# Side-chain recognition between a nanobody and ribosomal protein eL18

The starting design was a nanobody that lay against the archaeal large ribosomal subunit protein eL18, using all three CDR loops and part of its framework. Every structure and outcome here reflects a computed prediction of the interface, not a laboratory measurement.

Target: MQHRAPTNPELADTIGFLKRKGRQTQTPLWTAVADYLGKSRRSRVVLNLGQVSRHASEGDTVVVPGKVLSSGDPAPKLTIAAFKFSPRALLKVEKAGGRCIPISRLVEENPSGTKVKLLR

Starting design: QVQLQESGGGLVQAGGSLRLSCTTSGFTSSIKDLSWFRQAPGEEREFVGAIRWSDGRTYYADSVKGRFTISRDNAKNTFYLQMNSLKTEDTAVYYCAAFAFSRYDGSYLNYWGQGTQVTVSS

This is the structural model for those sequences.
């Protein structure tokens, strides 16, 4: 068995899943998320909670195609889907009544991507 | 080590009911969502529903809303899928799953049970 880029198996699986679901449901959002996740490590999305909150309102669902860090405060009751969260970001979002989930779970729960904001 | 074990599958007639159980063990305090998925032969695995560990909020796929209910019993480390008004298209292997983000580095951790067969006959 040979190793292929991306070398992280869960990242590769997530990208493949998103591309397949984007085609199956004709949802360009999932293809766009997959494209961002497939970029080189230096180009991958990293957002702090303050940055997320500037573009989100209470109760919104957002997808960050990368990692969420803990600086700033989250808007209340956000659902944030990302590939990774810093541990403090997880705690802050939960304390604000929100929910942190993997990107694949967001696709499974909401295949059409209705009212999902892509943040980058 | 987190482990998940489904039980309660079987053969049931259309219009009937069945209750599945998922017993959890191991490091359950890190788990954020407990969920049910199903997979029919030749199909991709499909989301059925989830329960958020912290407050018990539930989420359902449109195909099962109003017919299926997720609940939990914290004392038994078990959560349930109550399936009512069953249809032949509900025939599948049902899996329970859990996920957590690592408190150490924030990475995604995903755990799956082995599955339990549900067969709905006409």
């Amino acid at each position: 068995m040979q190793h292929r880029a991306p070398t992280n198996p869960e990242l590769a699986d997530t990208i493949g899943f998103l591309k397949r679901k984007g085609r199956q449901t004709q949802t360009p959002l999932w293809t766009a998320v997959a494209d961002y996740l497939g970029k080189s490590r230096r180009s991958r999305v990293v957002l702090n909670l303050g940055q997320v909150s500037r573009h989100a309102s209470e109760g919104d669902t957002v997808v960050v195609p990368g990692k969420v860090l803990s600086s700033g405060d989250p808007a209340p009751k956000l659902t944030i889907a990302a590939f990774k969260f810093s541990p403090r970001a997880l705690l802050k979002v939960e304390k604000a009544g929100g929910r942190c989930i993997p990107i694949s779970r967001l696709v499974e729960e909401n295949p059409s991507g209705t009212k999902v904001k892509l943040l980058r | 080590q987190v482990q998940l074990q489904e039980s309660g599958g079987g053969l049931v007639q259309a219009g009937g009911s069945l209750r599945l159980s998922c017993t959890t063990s191991g490091f359950t305090s890190s788990i954020k969502d407990l969920s049910w998925f199903r997979q029919a032969p030749g199909e991709e695995r499909e989301f059925v529903g989830a329960i958020r560990w912290s407050d018990g909020r539930t989420y359902y796929a449109d195909s099962v809303k109003g017919r299926f209910t997720i609940s939990r019993d914290n004392a038994k480390n078990t959560f349930y899928l109550q399936m009512n008004s069953l249809k032949t298209e509900d025939t599948a292997v049902y899996y329970c799953a859990a996920f957590a983000f690592s408190r150490y580095d924030g990475s995604y951790l995903n755990y799956w049970g082995q599955g339990t067969q549900v067969t709905v006959s006409s």

Numbering is sequential along each chain and follows no antibody scheme. In CDR3, binder F101 covered a hydrophobic patch formed by target F85, L90, C100, I101 and P102. Binder F99 and Y108 also leaned on target P102, while binder G106 made a backbone-to-backbone hydrogen bond with target F85.

Salt bridges joined binder K32 to target E94, binder D33 to target R99, and binder E44 to target R20 and K21. The nanobody's R52 and Y59 rested against target R99, and its framework F37 and F47 against target E108. Each round applied replacements to the working design, the best obtained up to that point.

## Round 1: R52L + F101D + Y108G

R52L + F101D + Y108G was predicted to impair binding. Binder L52 still met target R99, but binder D101 only grazed target P102, G108 made no lasting contact, and the nanobody shifted. Removing two aromatic rings and offering a carboxylate to a nonpolar surface probably cost more than the new peripheral contacts returned.

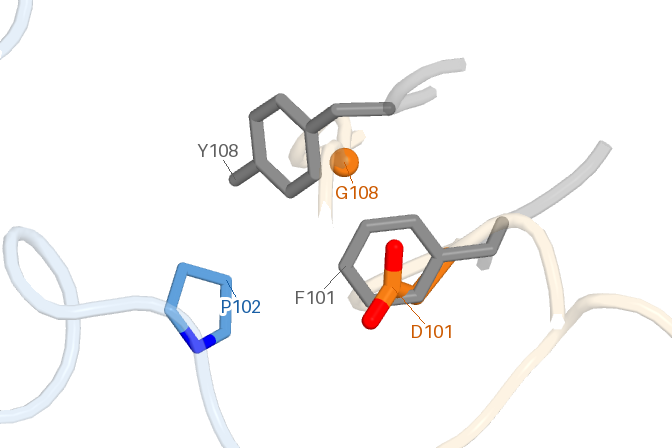
F101D + Y108G near target P102, with the old binder laid onto the new pose, old side chains in gray, new ones in orange and target residues in blue. In every panel, a dashed line is a polar contact in that particular model; the text goes by what most predictions agree on, which may be fewer bonds.

## Round 2: K32H + Y108I

K32H + Y108I left predicted affinity about the same and was not kept. Binder H32 gave up the salt bridge to target E94, while I108 lay against target P102 as the tyrosine had. The salt bridge seemed dispensable here, although a new hydrogen bond from binder R57 to the backbone of target G97 may have compensated.

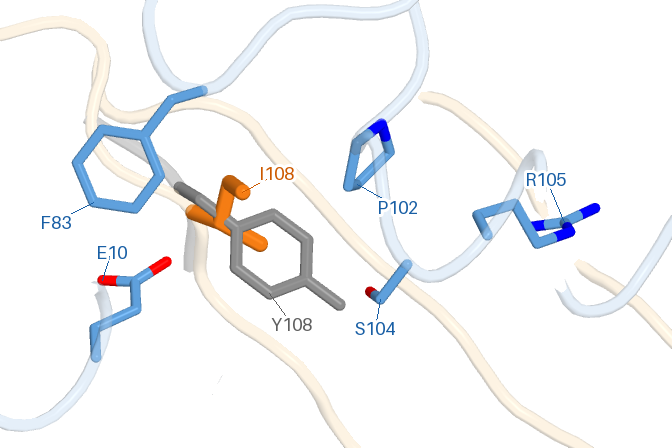
Y108I beside target F83, P102 and R105.

## Round 3: Y59I + N110T

Y59I + N110T came out behind in the prediction. Binder Y59 had lain against target R99, which isoleucine scarcely reached, and T110 lost a faint contact with target R105. Binder R52 also left target R99, and the salt bridge from binder E44 to target R20 disappeared. A flat aromatic ring may suit the arginine better than a short, branched chain.

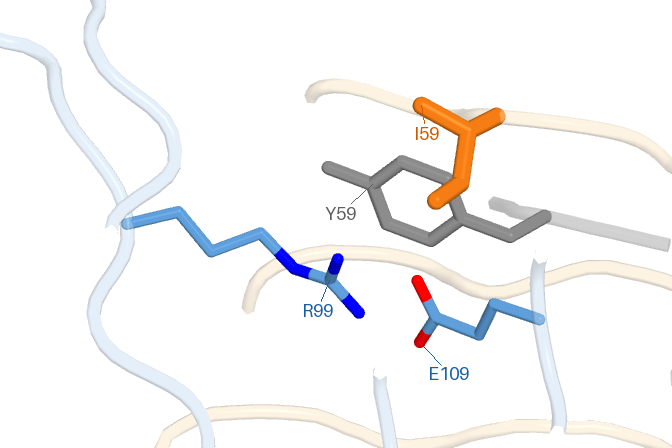
Y59I beside target R99 and E109.

## Round 4: F101A + N110D

F101A + N110D was a far poorer predicted binder and could not be placed reliably on the target. Binder F101 had spanned the hydrophobic patch, whereas N110 had only brushed target R105. Loss of the ring was therefore the likelier cause, though the two replacements were not separated.

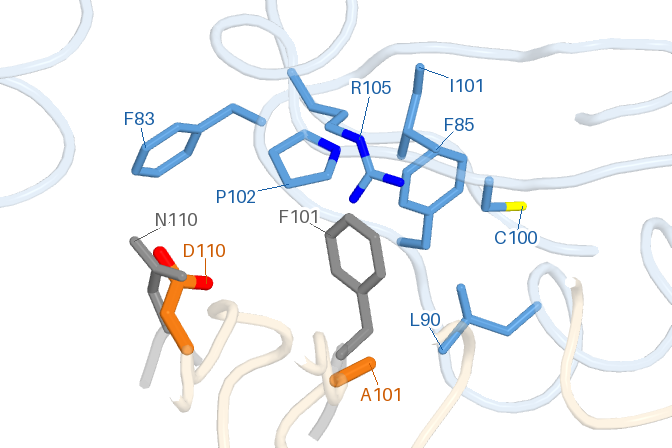
F101A + N110D with target F85, L90, P102 and R105.

## Round 5: K32N + S35T + F101M

With K32N + S35T + F101M, predicted affinity decreased sharply, and no dependable binding geometry emerged. The original residues had supplied a salt bridge to target E94, a hydrogen bond to target R105 and cover for the patch, respectively. Flexible methionine may have been a poor substitute for a rigid ring, but any of the three could have contributed.

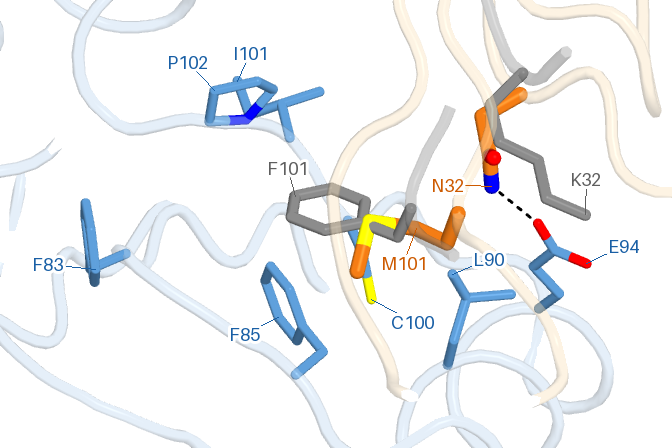
F101M + K32N with target F85, L90, E94 and P102.

## Round 6: R103P + D105S + Y108F

R103P + D105S + Y108F was far superior by the score and became the working design. The pose shifted. Binder Y108 had rested only on target P102, but F108 spread across target F85, L90, C100, I101 and P102, while binder F101 moved to cover target F85, P87 and L90. Binder P103 settled against target P87, which arginine had hardly reached, and S105 gained a backbone hydrogen bond to target K84.

Removing the tyrosine hydroxyl plausibly made the ring easier to bury, and proline may have stiffened the loop. The gain, however, belonged to the three replacements together.

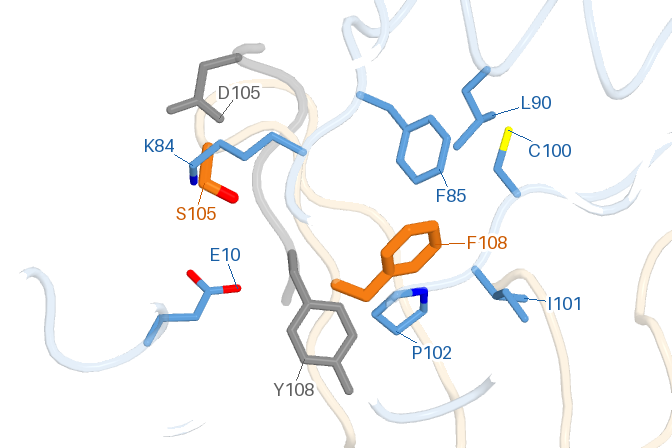
Y108F + D105S with target K84, F85, L90, C100, I101 and P102.

## Round 7: D33A + F101L + S107G

D33A + F101L + S107G fell far behind in the prediction, with its placement left uncertain. In the working design, binder D33 had paired with target R105, F101 had covered target F85, P87 and L90, and S107 had hydrogen-bonded to target E10. Two polar groups and a ring vanished at once, so no single cause could be assigned.

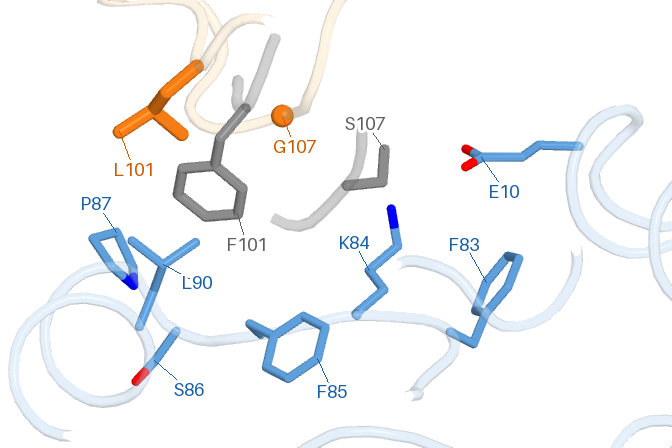
F101L + S107G laid onto the earlier design's pose, near target E10, F85, P87 and L90.

## Round 8: P103S + G106R + S107G

P103S + G106R + S107G was about level by the score, and the working design stood. Binder S103 loosened its contact with target P87, and G107 lost the hydrogen bond to target E10. Binder R106 kept the backbone bond to target F85 and lay along target K84 and P87, perhaps offsetting those losses. This made S107G a less likely culprit in round 7.

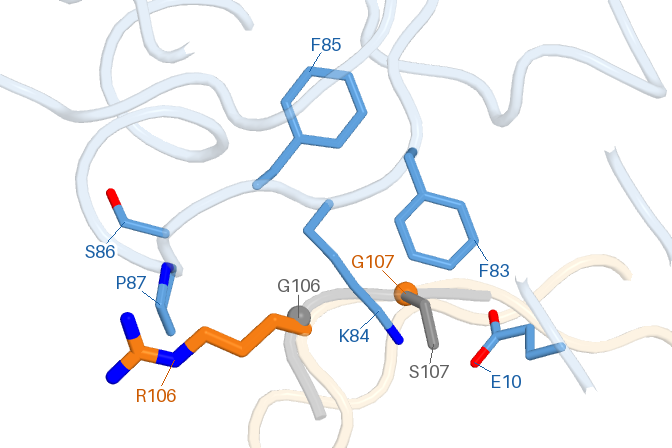
G106R + S107G with target E10, K84, F85 and P87.

## Round 9: P103Y + Y104T + N110D

P103Y + Y104T + N110D made little difference to predicted binding and was set aside. Binder Y103 took over proline's contact with target P87, position 104 stayed free of steady contacts, and D110 lost only a glancing approach to target R105. Tolerance of N110D here supported F101A as the main liability in round 4.

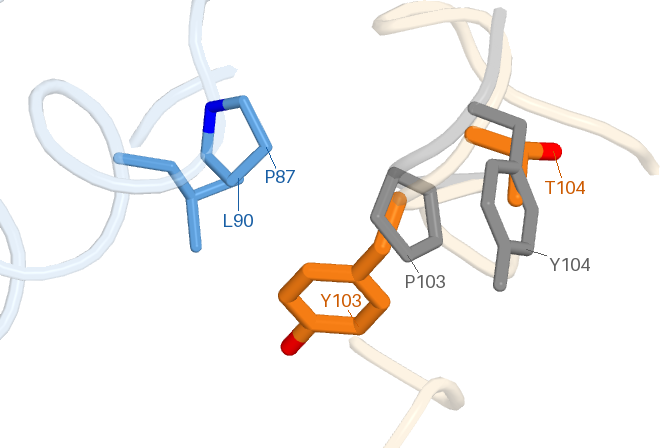
P103Y + Y104T near target P87 and L90.

## Round 10: K32D + G106R + S107R

K32D + G106R + S107R was predicted to impair binding severely. Binder D32 put a negative charge beside target E94, where lysine had formed a salt bridge. Binder R106 approached the positive target K67 and lost the backbone bond to target F85, while R107 barely reached target E10. Since G106R had been tolerated in round 8, the charge reversal or the adjacent arginines offered likelier explanations than that replacement alone.

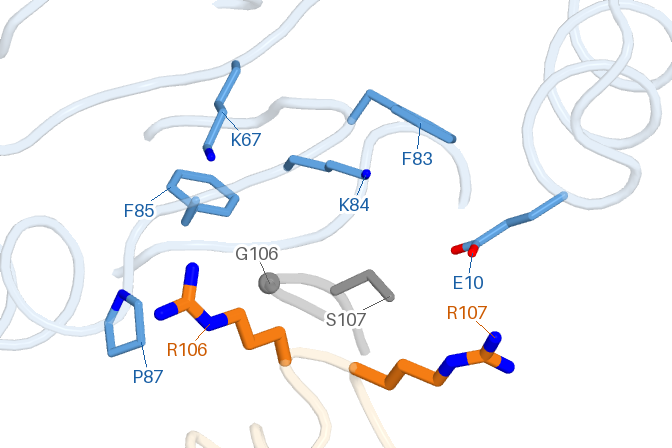
G106R + S107R with target E10, K67, F85 and P87.

## Round 11: F101L + F108Y

F101L + F108Y was far inferior by the score and yielded no trustworthy pose. Both binder rings over the hydrophobic patch had been altered. Leucine offered less surface to target F85, P87 and L90, and tyrosine returned a hydroxyl to a ring in nonpolar surroundings. Either could have unsettled the fit.

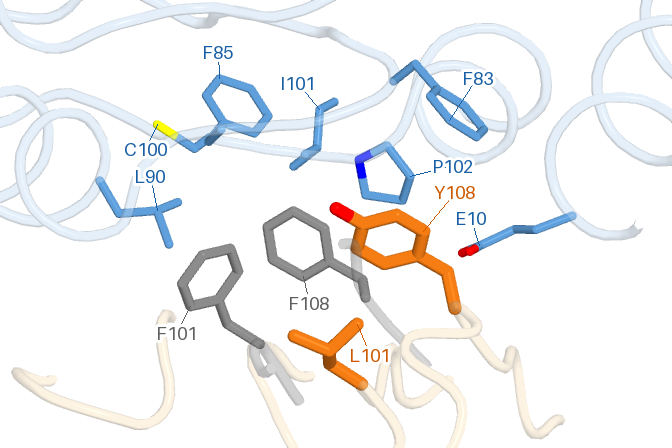
F108Y + F101L with target F85, L90, C100, I101 and P102.

## Round 12: D33T + F108Y

Predicted affinity decreased steeply with D33T + F108Y. The nanobody's position was again unresolved, even with its F101 intact. That added to the suspicion against a hydroxyl at binder position 108, but threonine also removed the charge that had paired with target R105.

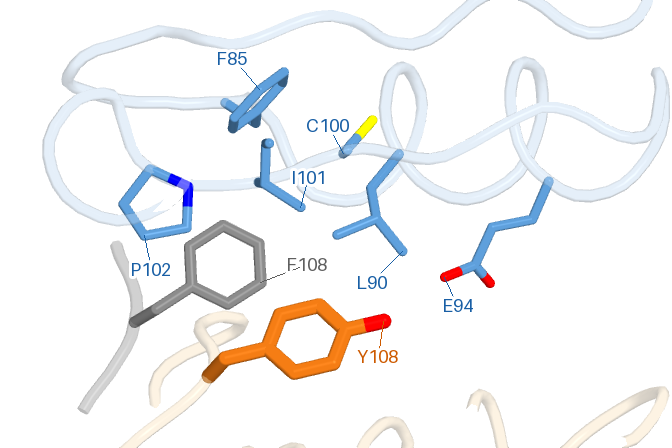
F108Y laid onto the earlier design's pose, near target F85, L90, C100 and P102.

## Round 13: D33Y + Y59H + F108G

D33Y + Y59H + F108G gave a much poorer predicted binder, for which no arrangement was convincing. Glycine removed the binder's central ring, probably leaving the patch uncovered. The accompanying replacements altered the partners of target R105 and R99 and may have added to the loss.

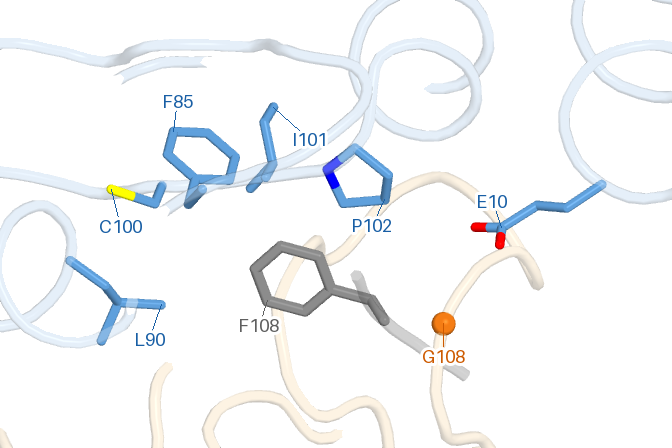
F108G laid onto the earlier design's pose, near target F85, L90, I101 and P102.

## Round 14: F99L + N110E

F99L + N110E was predicted to improve binding and was carried forward. Binder L99 stayed against target P102 but gave up phenylalanine's contact with target R105. Binder E110 formed a salt bridge with that arginine, despite lying near the negative target E108. Aspartate had made no such bridge in round 9, suggesting that glutamate's extra reach mattered, although the smaller leucine may also have made room.

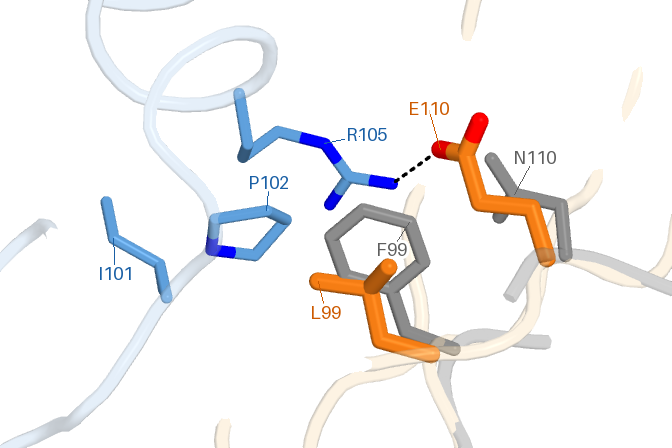
F99L + N110E with target I101, P102 and R105.

## Round 15: F101I + P103V

F101I + P103V came out behind the new working design in the prediction. Binder I101 held target L90 but no longer F85 or P87, and binder V103 only skimmed target P87. The loop also lost its hydrogen bonds to target K84 and E10, suggesting that the two beta-branched side chains disturbed its wider fit.

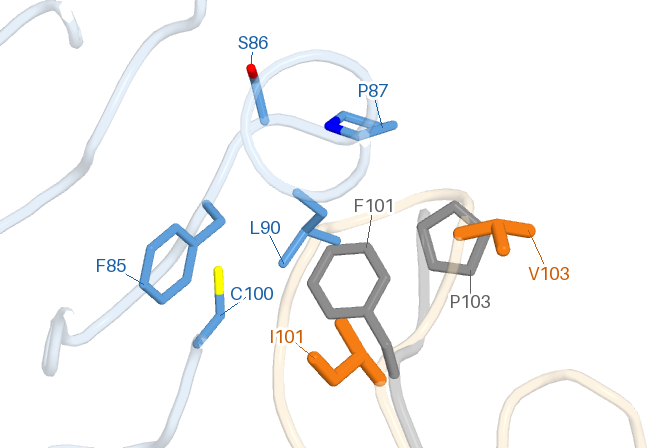
F101I + P103V with target F85, P87 and L90.

## Round 16: F101L + F108R

F101L + F108R greatly decreased predicted affinity. Of the whole patch, binder R108 retained only target P102. Binder L101 moved to target C100 and P102, and binder S105 lost its bond to target K84. The cost of burying a charge probably kept arginine out of the site, which leucine covered only in part.

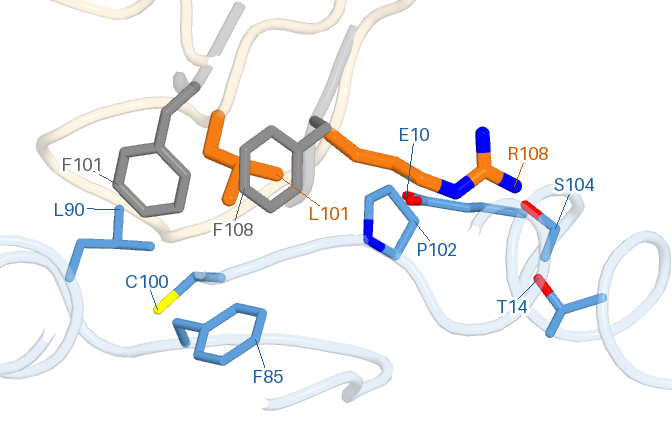
F108R + F101L with target F85, L90, C100 and P102.

## The final design and the target's preferences

The best design was that of round 14, which carried F99L + R103P + D105S + Y108F + N110E. It was a far better predicted binder than the starting design, and its interface was modelled with confidence.

Final design: QVQLQESGGGLVQAGGSLRLSCTTSGFTSSIKDLSWFRQAPGEEREFVGAIRWSDGRTYYADSVKGRFTISRDNAKNTFYLQMNSLKTEDTAVYYCAALAFSPYSGSFLEYWGQGTQVTVSS

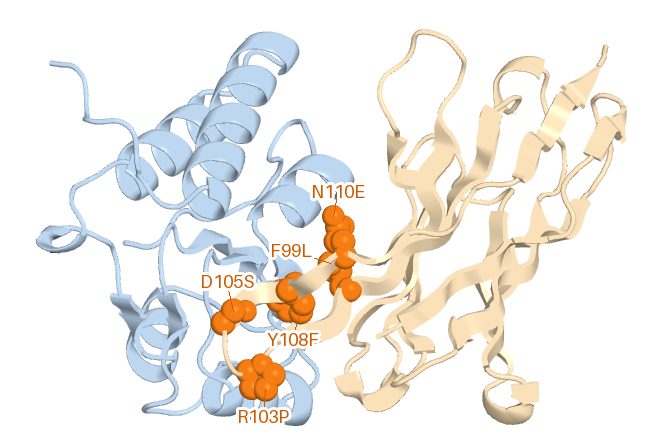
The whole final complex, with the target in pale blue, the binder in pale orange and side chains that differ from the start as orange spheres.

Above all, the predictions favored phenylalanines at binder positions 101 and 108, together covering target F85, P87, L90 and C100 to P102. Every variant that replaced binder F101 fell behind, as did every one that replaced F108, though each carried other replacements too. Beside these rings, binder P103 met target P87, and S105 and G106 made backbone hydrogen bonds to target K84 and F85. Binder positions 103, 104, 106 and 107 tolerated some variation.

Around this core, the favored design offered complementary charges: binder E110 for target R105, D33 for target R99, K32 for target E94, and E44 for target R20 and K21. It also kept binder Y59 against target R99, L99 against target P102, and the framework rings F37 and F47 against target E108. The predictions argued against small, aliphatic or charged substitutes for the two central phenylalanines and, more tentatively, against a hydroxyl at binder position 108, loss of the acid at 33, or an acid facing target E94.